A binder for this site on the PIH1 N-terminal domain-containing protein of Ixodidae, the hard ticks, faces a mixed chemical problem. The target's helices expose hydrocarbon side chains close to carboxylates and polar loops, so a partner must cover nonpolar surface without stranding charges that would otherwise be solvated.

The target sequence, possibly a single domain, is: MNRCSFNEKANEEFRSLVQSLSDESKPERKTKSIKPTPGFCVKLRDTSSGAKLFVNVCHTPELPEPRDIDDAELIHILESEDPTSYRVPLSLGLPHDEVDKGGAPCKVYDVIINDAFFRKISANELFKTFLITVALDGIEDKYGANPDRQNYVVLKNRPYMGTMPDHCIQDRKGPLIAELPT

The starting design, a 70-residue helical minibinder, is: QEEEEEDEKLLQLFLRLLLRLYSIARRFRKILRMIRRGMKDGDGDVDFEEFAEELKALLEAFIKLLEEAQ

Predicted structure:
């Protein structure tokens, strides 16, 4: 079948667009077990179930840092036609079920980022809010949770909710943008 | 002093809107990946229920963004 150049151009543009979004392809890399350091815990609710939902932001030297950009560049990227172009390497742990002080069941999610990036977000509210947004997006994408993005609280007196499991990350080399879950 | 407080509130609103646009864009990318996955597997089928759920979530995020912009 000899289609006109419009068909070939449209297919090429679509393939190129899909390819640029693509990189969930299966890695051939080995994984390694880590025990990340607790950082801070975010408390919120799942809007579907009403149950408590906790996000433990943890850190490790074993994950790469994102590109080092300042506030103005982050805002510029967020205003751009491709706001997702700034990628933060992070790992999402398997959800763990815990019981709150009142005895009610709750879901806990561990989000693991690089040590240096953790220090940056701890000192910078814009990047902290951005990271929390990325984390909630990832949790929703991977585990189907429905976090209340409007009404979350960063807990002052609890750096970690629950008992930390062993986590697995990919043993990566070279330049990466990674959201590789366990 | 009151002007600085109003400027901070406006900045916070602006940042909330930007982050909602970020999340919308990310969901749109997820939908494109679902389409690509269907094309790569060679059957041409997209999981229609999953696609419909993601499209509904995208539309709801847009509606919520517009309500917050009022």
């Amino acid at each position: 079948m000899n289609r006109c150049s419009f068909n070939e151009k449209a297919n090429e543009e679509f393939r190129s667009l899909v390819q640029s979004l693509s990189d969930e392809s299966k890695p051939e890399r080995k994984t390694k077990s880590i025990k990340p350091t607790p950082g801070f815990c975010v408390k919120l609710r799942d809007t579907s179930s009403g149950a408590k939902l906790f996000v433990n932001v943890c850190h490790t030297p074993e994950l790469p840092e994102p590109r080092d950009i300042d506030d103005a560049e982050l805002i510029h990227i967020l205003e751009s036609e491709d706001p997702t172009s700034y990628r933060v390497p992070l790992s999402l742990g398997l959800p763990h079920d815990e019981v709150d002080k009142g005895g009610a069941p709750c879901k806990v999610y561990d989000v693991i980022i690089n040590d240096a990036f953790f220090r940056k977000i701890s000192a910078n509210e814009l990047f902290k809010t951005f990271l929390i947004t990325v984390a909630l997006d990832g949790i929703e994408d991977k585990y189907g949770a429905n976090p209340d993005r409007q009404n979350y609280v960063v807990l002052k007196n609890r750096p970690y909710m629950g008992t930390m499991p062993d986590h697995c990350i990919q043993d990566r080399k070279g330049p990466l943008i990674a959201e590789l879950p366990t | 002093q009151e002007e600085e407080e109003e400027d901070e509130k406006l900045l916070q609103l602006f940042l909330r809107l930007l982050l909602r646009l970020y999340s919308i864009a990310r969901r749109f990318r997820k939908i494109l990946r679902m389409i690509r996955r269907g094309m790569k597997d060679g059957d041409g089928d997209v999981d229609f229920e999953e696609f419909a759920e993601e499209l509904k979530a995208l539309l709801e995020a847009f509606i919520k963004l517009l309500e917050e912009a009022q």

All structures and all gains or losses in binding described here are computed, and none has been checked by experiment. Changes always refer to the binder, and each mutant is made from and compared with the running best, initially the starting design.

## Mutant 1: the first helix's arginines

R20E, R26N, R27N and M39I come together. Binder Arg20 lies against target Gln150, Arg26 and Arg27 pair with target Asp141 and Glu140, and Met39 has no steady partner. The modelled interface deteriorates, and no reliable binding arrangement emerges. Removing positive charge opposite an acidic patch is a plausible cause.

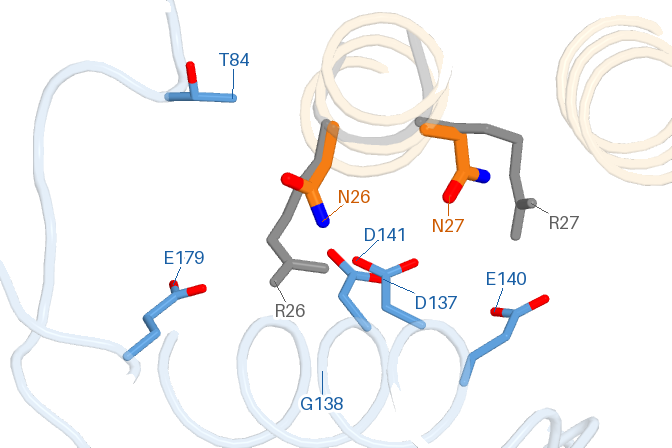
R26N and R27N are overlaid on the earlier pose near target Asp137, Glu140 and Asp141, with old side chains gray, new ones orange and target residues blue. Each close-up shows one of several predicted models, with close polar atoms joined by dashes; the text counts only contacts that most of the models share.

## Mutant 2: two shorter side chains

L18T alters a leucine resting on target Leu78 and Glu79, while E68D shortens a glutamate hydrogen-bonded to target Gln150. The pair is expected to hurt. The binder's placement becomes uncertain, perhaps because both replacements fall short of their partners.

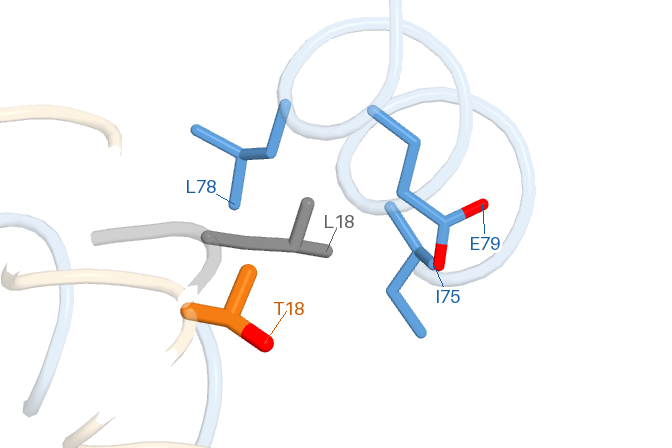
L18T is shown with target Ile75, Leu78 and Glu79.

## Mutant 3: the middle of the site

This mutant combines L19Y, Y22D, R29K and E68N. Binder Leu19 covers target Thr129, Phe130 and Thr133, and Tyr22 spans target Leu78, Pro83, Thr84, Phe130 and Val134. Arg29 engages target Asp82 and Thr84, and Glu68 target Gln150. The modelled interface deteriorates, leaving no dependable geometry. Aspartate may be poorly tolerated on this largely nonpolar surface, and tyrosine may crowd position 19.

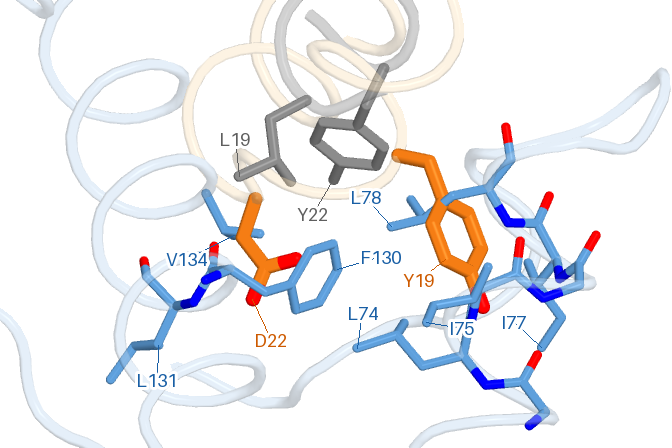
Y22D and L19Y are overlaid on the earlier pose near target Leu78, Phe130 and Val134.

## Mutant 4: two phenylalanines

R29F replaces the arginine bonded to target Asp82 and Thr84, and L32F a leucine with no regular contact. Together they are expected to hurt. The complex cannot be modelled with confidence, but phenylalanine evidently offers neither the charge nor the hydrogen bond of arginine.

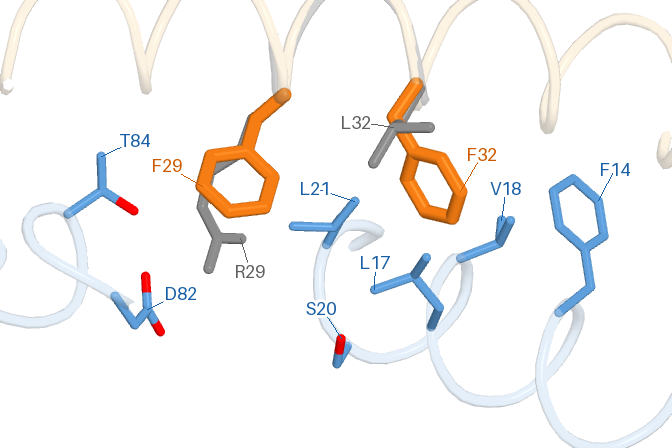
R29F and L32F are overlaid on the earlier pose near target Asp82 and Thr84.

## Mutant 5: neighbouring leucines

L15M and L18E change leucines that touch target Ile75 and Leu126, and Leu78 and Glu79, respectively. The modelled interface deteriorates, and the binder finds no clear position. Glutamate at 18 would face both hydrocarbon and a like charge, making it the likelier culprit.

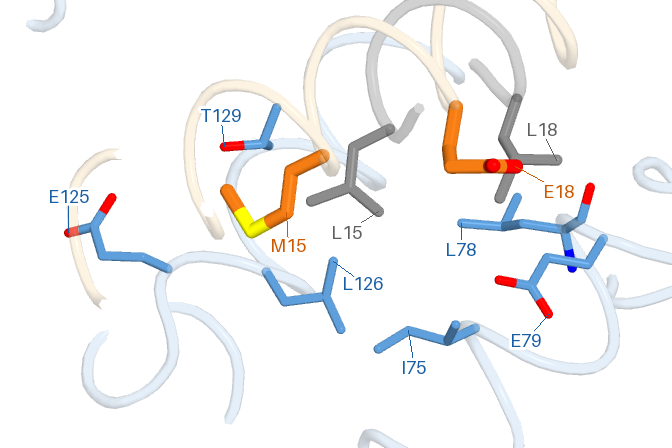
L15M and L18E are shown with target Ile75, Leu78, Glu79 and Leu126.

## Mutant 6: the central tyrosine and outlying positions

Y22R, L32E, E60A and E68I alter the broadly packed tyrosine, two residues without steady contacts, and the glutamate bonded to target Gln150. The modelled interface is about as good as before. Binder Arg22 pairs with target Asp137 and hydrogen-bonds to the Pro83 backbone, while Ile68 rests on target Gln150. These polar bonds may offset the loss of aromatic packing. The starting design remains the running best.

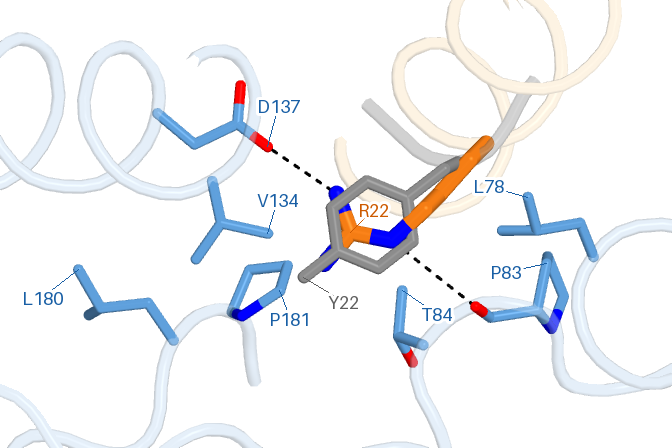
Y22R is shown with target Pro83, Thr84 and Asp137.

## Mutant 7: positions 29 and 68

R29H and E68Q change the partners of target Asp82 and Thr84, and of target Gln150, respectively. The combination is expected to hurt, and yields no trustworthy model of the complex. Histidine, shorter and mostly neutral, probably cannot maintain the salt bridge.

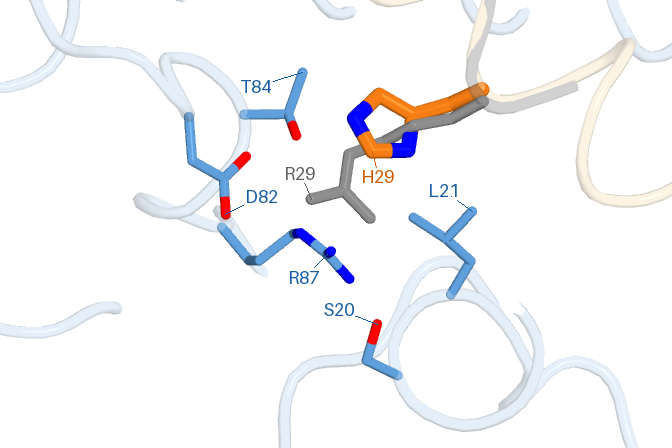
R29H is overlaid on the earlier pose near target Asp82 and Thr84.

## Mutant 8: facing the proline loop

Y22R returns with A25V; both original residues touch target Pro83. The modelled interface improves, and this mutant becomes the running best. Binder Arg22 again bonds to target Asp137 and the Pro83 backbone, and Val25 rests on that proline. The binder shifts, bringing Leu11 onto target Ile75 and Leu126 but losing the hydrogen bonds of Ser23 and Glu68. Valine may preserve proline packing that Ala25 loses in mutant 6, although those mutants differ elsewhere too.

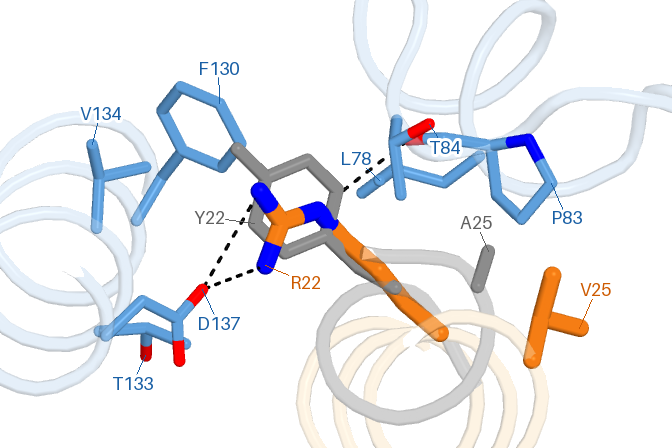
Y22R and A25V are shown with target Pro83, Thr84 and Asp137.

## Mutant 9: opposite ends of the site

L11F enlarges the leucine on target Ile75 and Leu126, and R27K alters the partner of target Glu140. They are expected to hurt. Binder Lys27 keeps the salt bridge, but Phe11 touches only target Ile75. The binder also shifts, and the loosened packing of its Gln12, Phe14 and Leu15 may explain the decline.

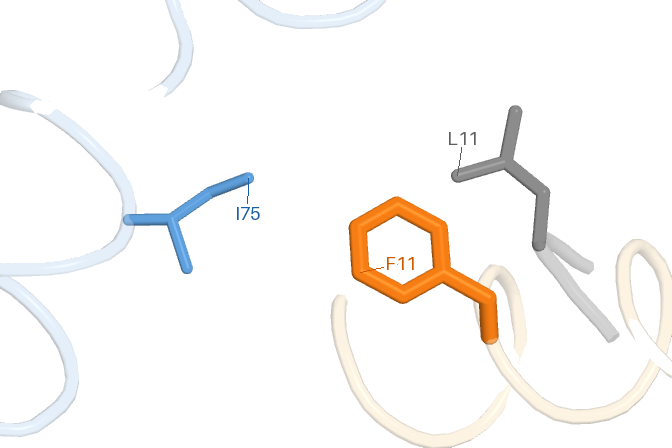
L11F is shown beside target Ile75, with the old binder overlaid on the new pose.

## Mutant 10: positions 20 and 26

R20H changes an arginine now hydrogen-bonded to target Gln150. R26L changes one that pairs with target Asp137, Glu140 and Asp141 but sits near positively charged Arg149. The modelled interface is essentially unchanged, so the running best stands. Binder His20 has no steady contact, Leu26 lies on target Thr84 and Asp137, and Ser23 regains its bond to Asp137. Packing and reduced repulsion may compensate for the lost salt bridges.

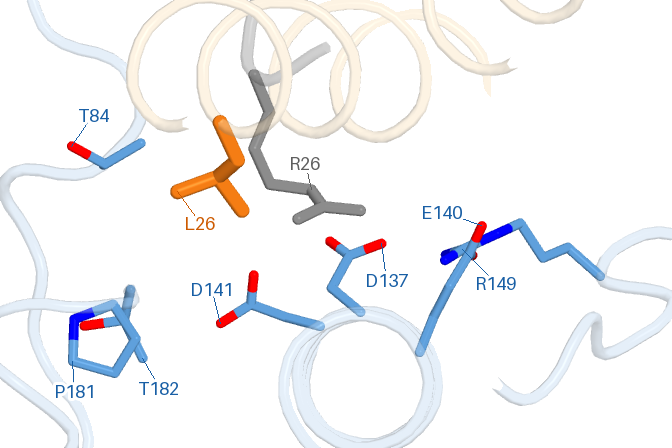
R26L is shown with target Thr84, Asp137, Glu140, Asp141 and Arg149.

## Mutant 11: around the acidic patch

R20Q, R26L, R27K and E68I alter the two arginines facing the target's acids and two residues near target Gln150, which Glu68 now only grazes. This set is expected to help and is carried forward. Binder Leu26 packs as in mutant 10, Lys27 retains target Glu140, and Ile68 rests on target Gln150, which Gln20 merely brushes. Binder Gln12, Arg16 and Ser23 gain hydrogen bonds to the target's Glu125 backbone, Gln150 and Asp137, respectively. The benefit may be distributed, and no single change can be credited.

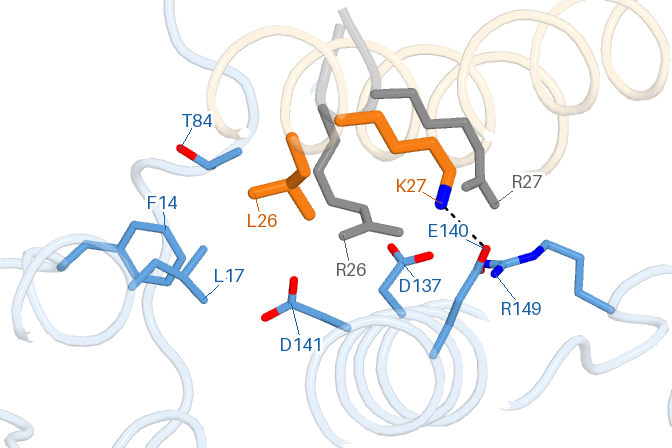
R26L and R27K are shown with target Thr84, Asp137, Glu140 and Arg149.

## Mutant 12: a ring and an isomer

R16Y replaces the arginine bonded to target Gln150, and L26I the leucine on target Thr84 and Asp137. The modelled interface deteriorates sharply. Binder Ile26 keeps the same partners, but Tyr16 only leans on target Gln150, and Gln12 loses its bonds to target Glu125 and Thr129. The missing hydrogen bonds may contribute, though they hardly explain so large a drop.

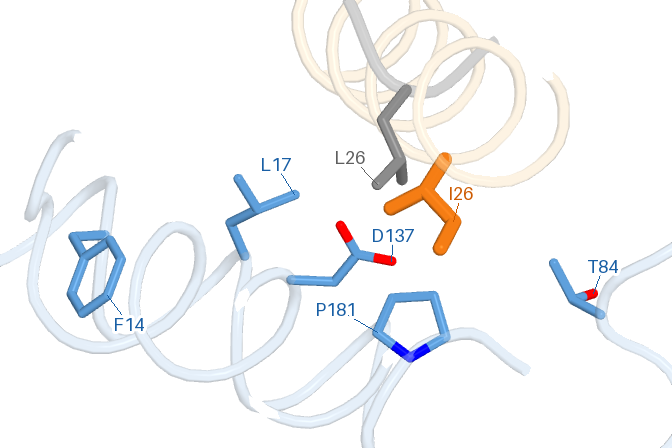
L26I is shown with target Thr84 and Asp137.

## Mutant 13: two polar contacts

Q12P removes the glutamine bonded to target Glu125 and Thr129, while R29K alters the partner of target Asp82 and Thr84. The changes are expected to make little difference and are not kept. Binder Pro12 has no lasting contact, but Lys29 reproduces both of arginine's bonds, suggesting that either long cation serves. The binder shifts, and fresh packing by its Lys9, Leu11 and Leu15 may balance the losses.

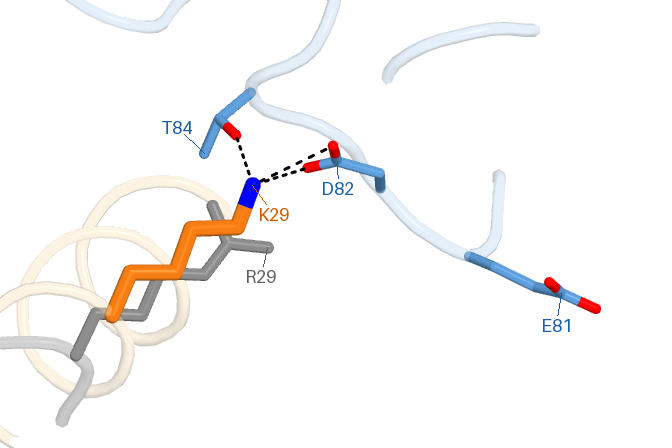
R29K is shown with target Asp82 and Thr84.

## Mutant 14: along the leucine face

L15K, R16E, L19M and R33Q are combined. Binder Leu15 covers target Leu126 and Thr129, Leu19 covers target Leu78, Thr129, Phe130 and Thr133, Arg16 bonds to target Gln150, and Arg33 has no fixed partner. The set is expected to hurt badly, and no credible docking remains. Burying lysine's charge against hydrocarbon is one likely cost.

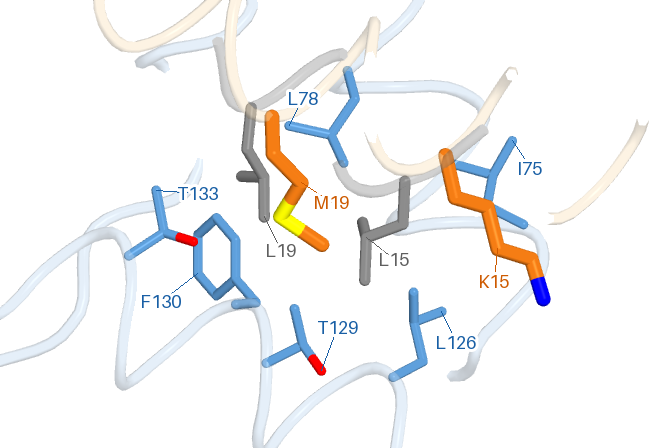
L19M and L15K are shown with target Leu78, Leu126, Thr129 and Phe130.

## Mutant 15: the flanks

F14Y changes the ring on target Ile75 and Glu79, and K30E the lysine paired with target Asp141; R33Y and R37M involve no steady contacts. The modelled interface deteriorates. Binder Tyr14 hydrogen-bonds to target Glu79 but leaves Ile75, and Glu30 puts a negative charge beside target Asp141. Exchanging attraction for repulsion probably outweighs the new bond.

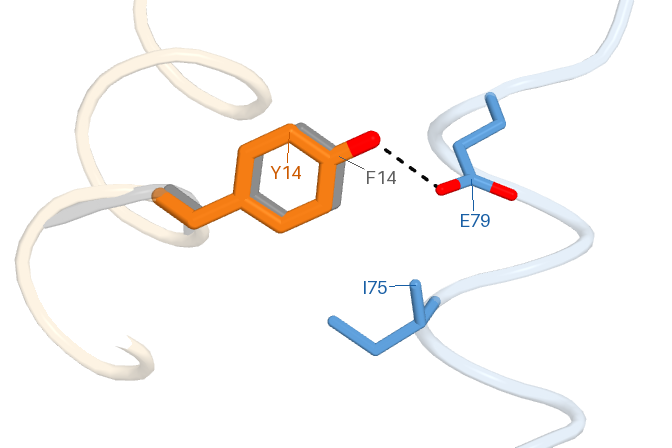
F14Y is shown with target Ile75 and Glu79.

## Mutant 16: the loop and second helix

G44S changes a loop residue with no steady target contact, and K64L a lysine that just reaches target Pro147. The modelled interface improves, giving a new running best. Binder Leu64 settles against target Arg149 and Gln150, and Glu67 hydrogen-bonds to Gln150 as Arg16 and Ile68 release it. Leucine plausibly suits the methylene groups of these target side chains, although Ser44 could contribute indirectly.

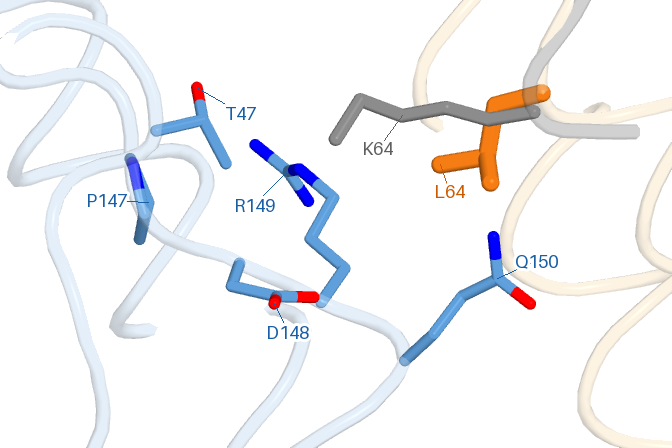
K64L is shown with target Pro147, Arg149 and Gln150.

## Mutant 17: successive helical turns

L19E, S23T, L26G and K40D come together. Binder Leu19 sits on the nonpolar patch around target Phe130, Ser23 bonds to target Asp137, Leu26 covers target Thr84 and Asp137, and Lys40 has no consistent partner. The modelled interface deteriorates severely, with no well-defined complex. A buried carboxylate and a helix-weakening glycine could each be responsible.

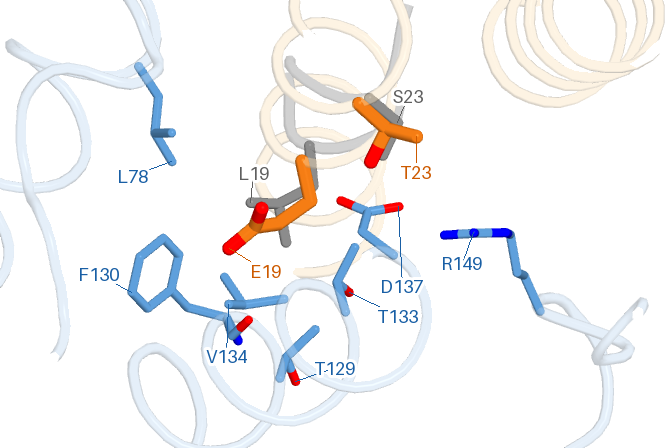
L19E and S23T are overlaid on the earlier pose near target Leu78, Phe130 and Asp137.

## Mutant 18: positions 11 and 23

L11F changes a leucine now touching target Leu126, and S23T the serine bonded to target Asp137. The pair is expected to help and is retained. Binder Phe11 moves onto target Ile75, Thr23 keeps the hydrogen bond while adding packing on Asp137, and Arg22 reaches target Phe130. Threonine's methyl group may tighten the fit. Both changes also occur in mutants that fare worse, so their value may depend on context.

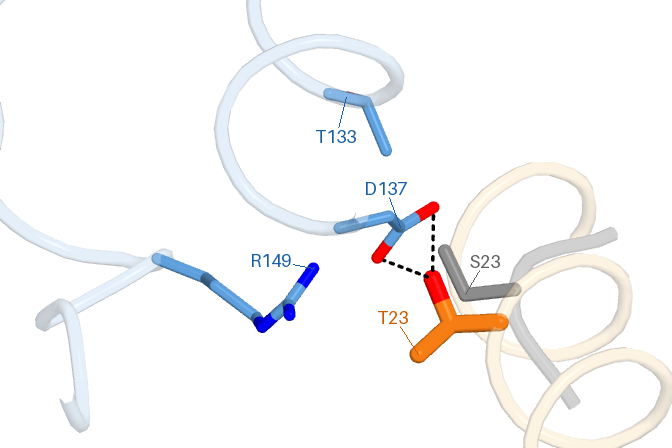
S23T is shown with target Thr133, Asp137 and Arg149.

## What the target asks of a binder

Mutant 18 is the best design overall, with a confidently modelled interface that is predicted to be far better than the starting one. It carries L11F, R20Q, Y22R, S23T, A25V, R26L, R27K, G44S, K64L and E68I.

Its sequence is: QEEEEEDEKLFQLFLRLLLQLRTIVLKFRKILRMIRRGMKDGDSDVDFEEFAEELKALLEAFILLLEIAQ

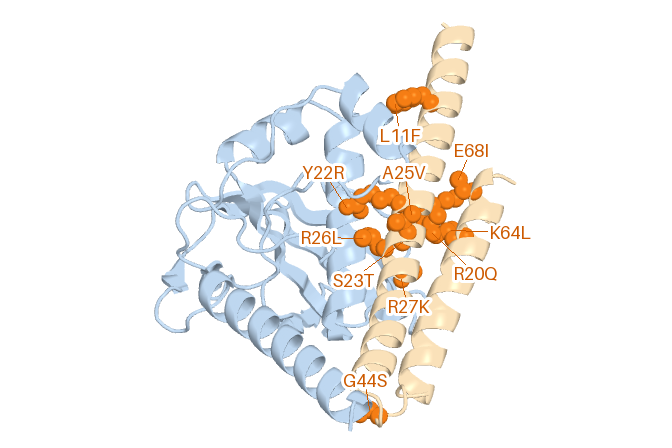
The final complex has the target in pale blue and the binder in pale orange, with side chains that differ from the start as orange spheres.

The predictions favor a nonpolar stripe on the binder's first helix, where Phe11, Phe14, Leu15, Leu18 and Leu19 cover the target surface around Ile75, Leu78, Leu126 and Phe130. At the centre they favor arginine at 22, linking the target's Pro83 backbone to Asp137, and a small hydroxyl side chain at 23 for the same aspartate. Aliphatic residues suit position 25 against target Pro83, 26 against Thr84 and Asp137, and 64 against Arg149 and Gln150. Long cations at binder positions 27, 29 and 30 meet target Glu140, Asp82 and Asp141, respectively, while binder Arg16 hydrogen-bonds to the target's Arg149 backbone.

Because changes always come in groups, the cautions are inferences. The predictions argue against charges at binder positions 15, 18 and 19, acids at 22 or 30, glycine at 26, and side chains at 29 that lack a positive charge.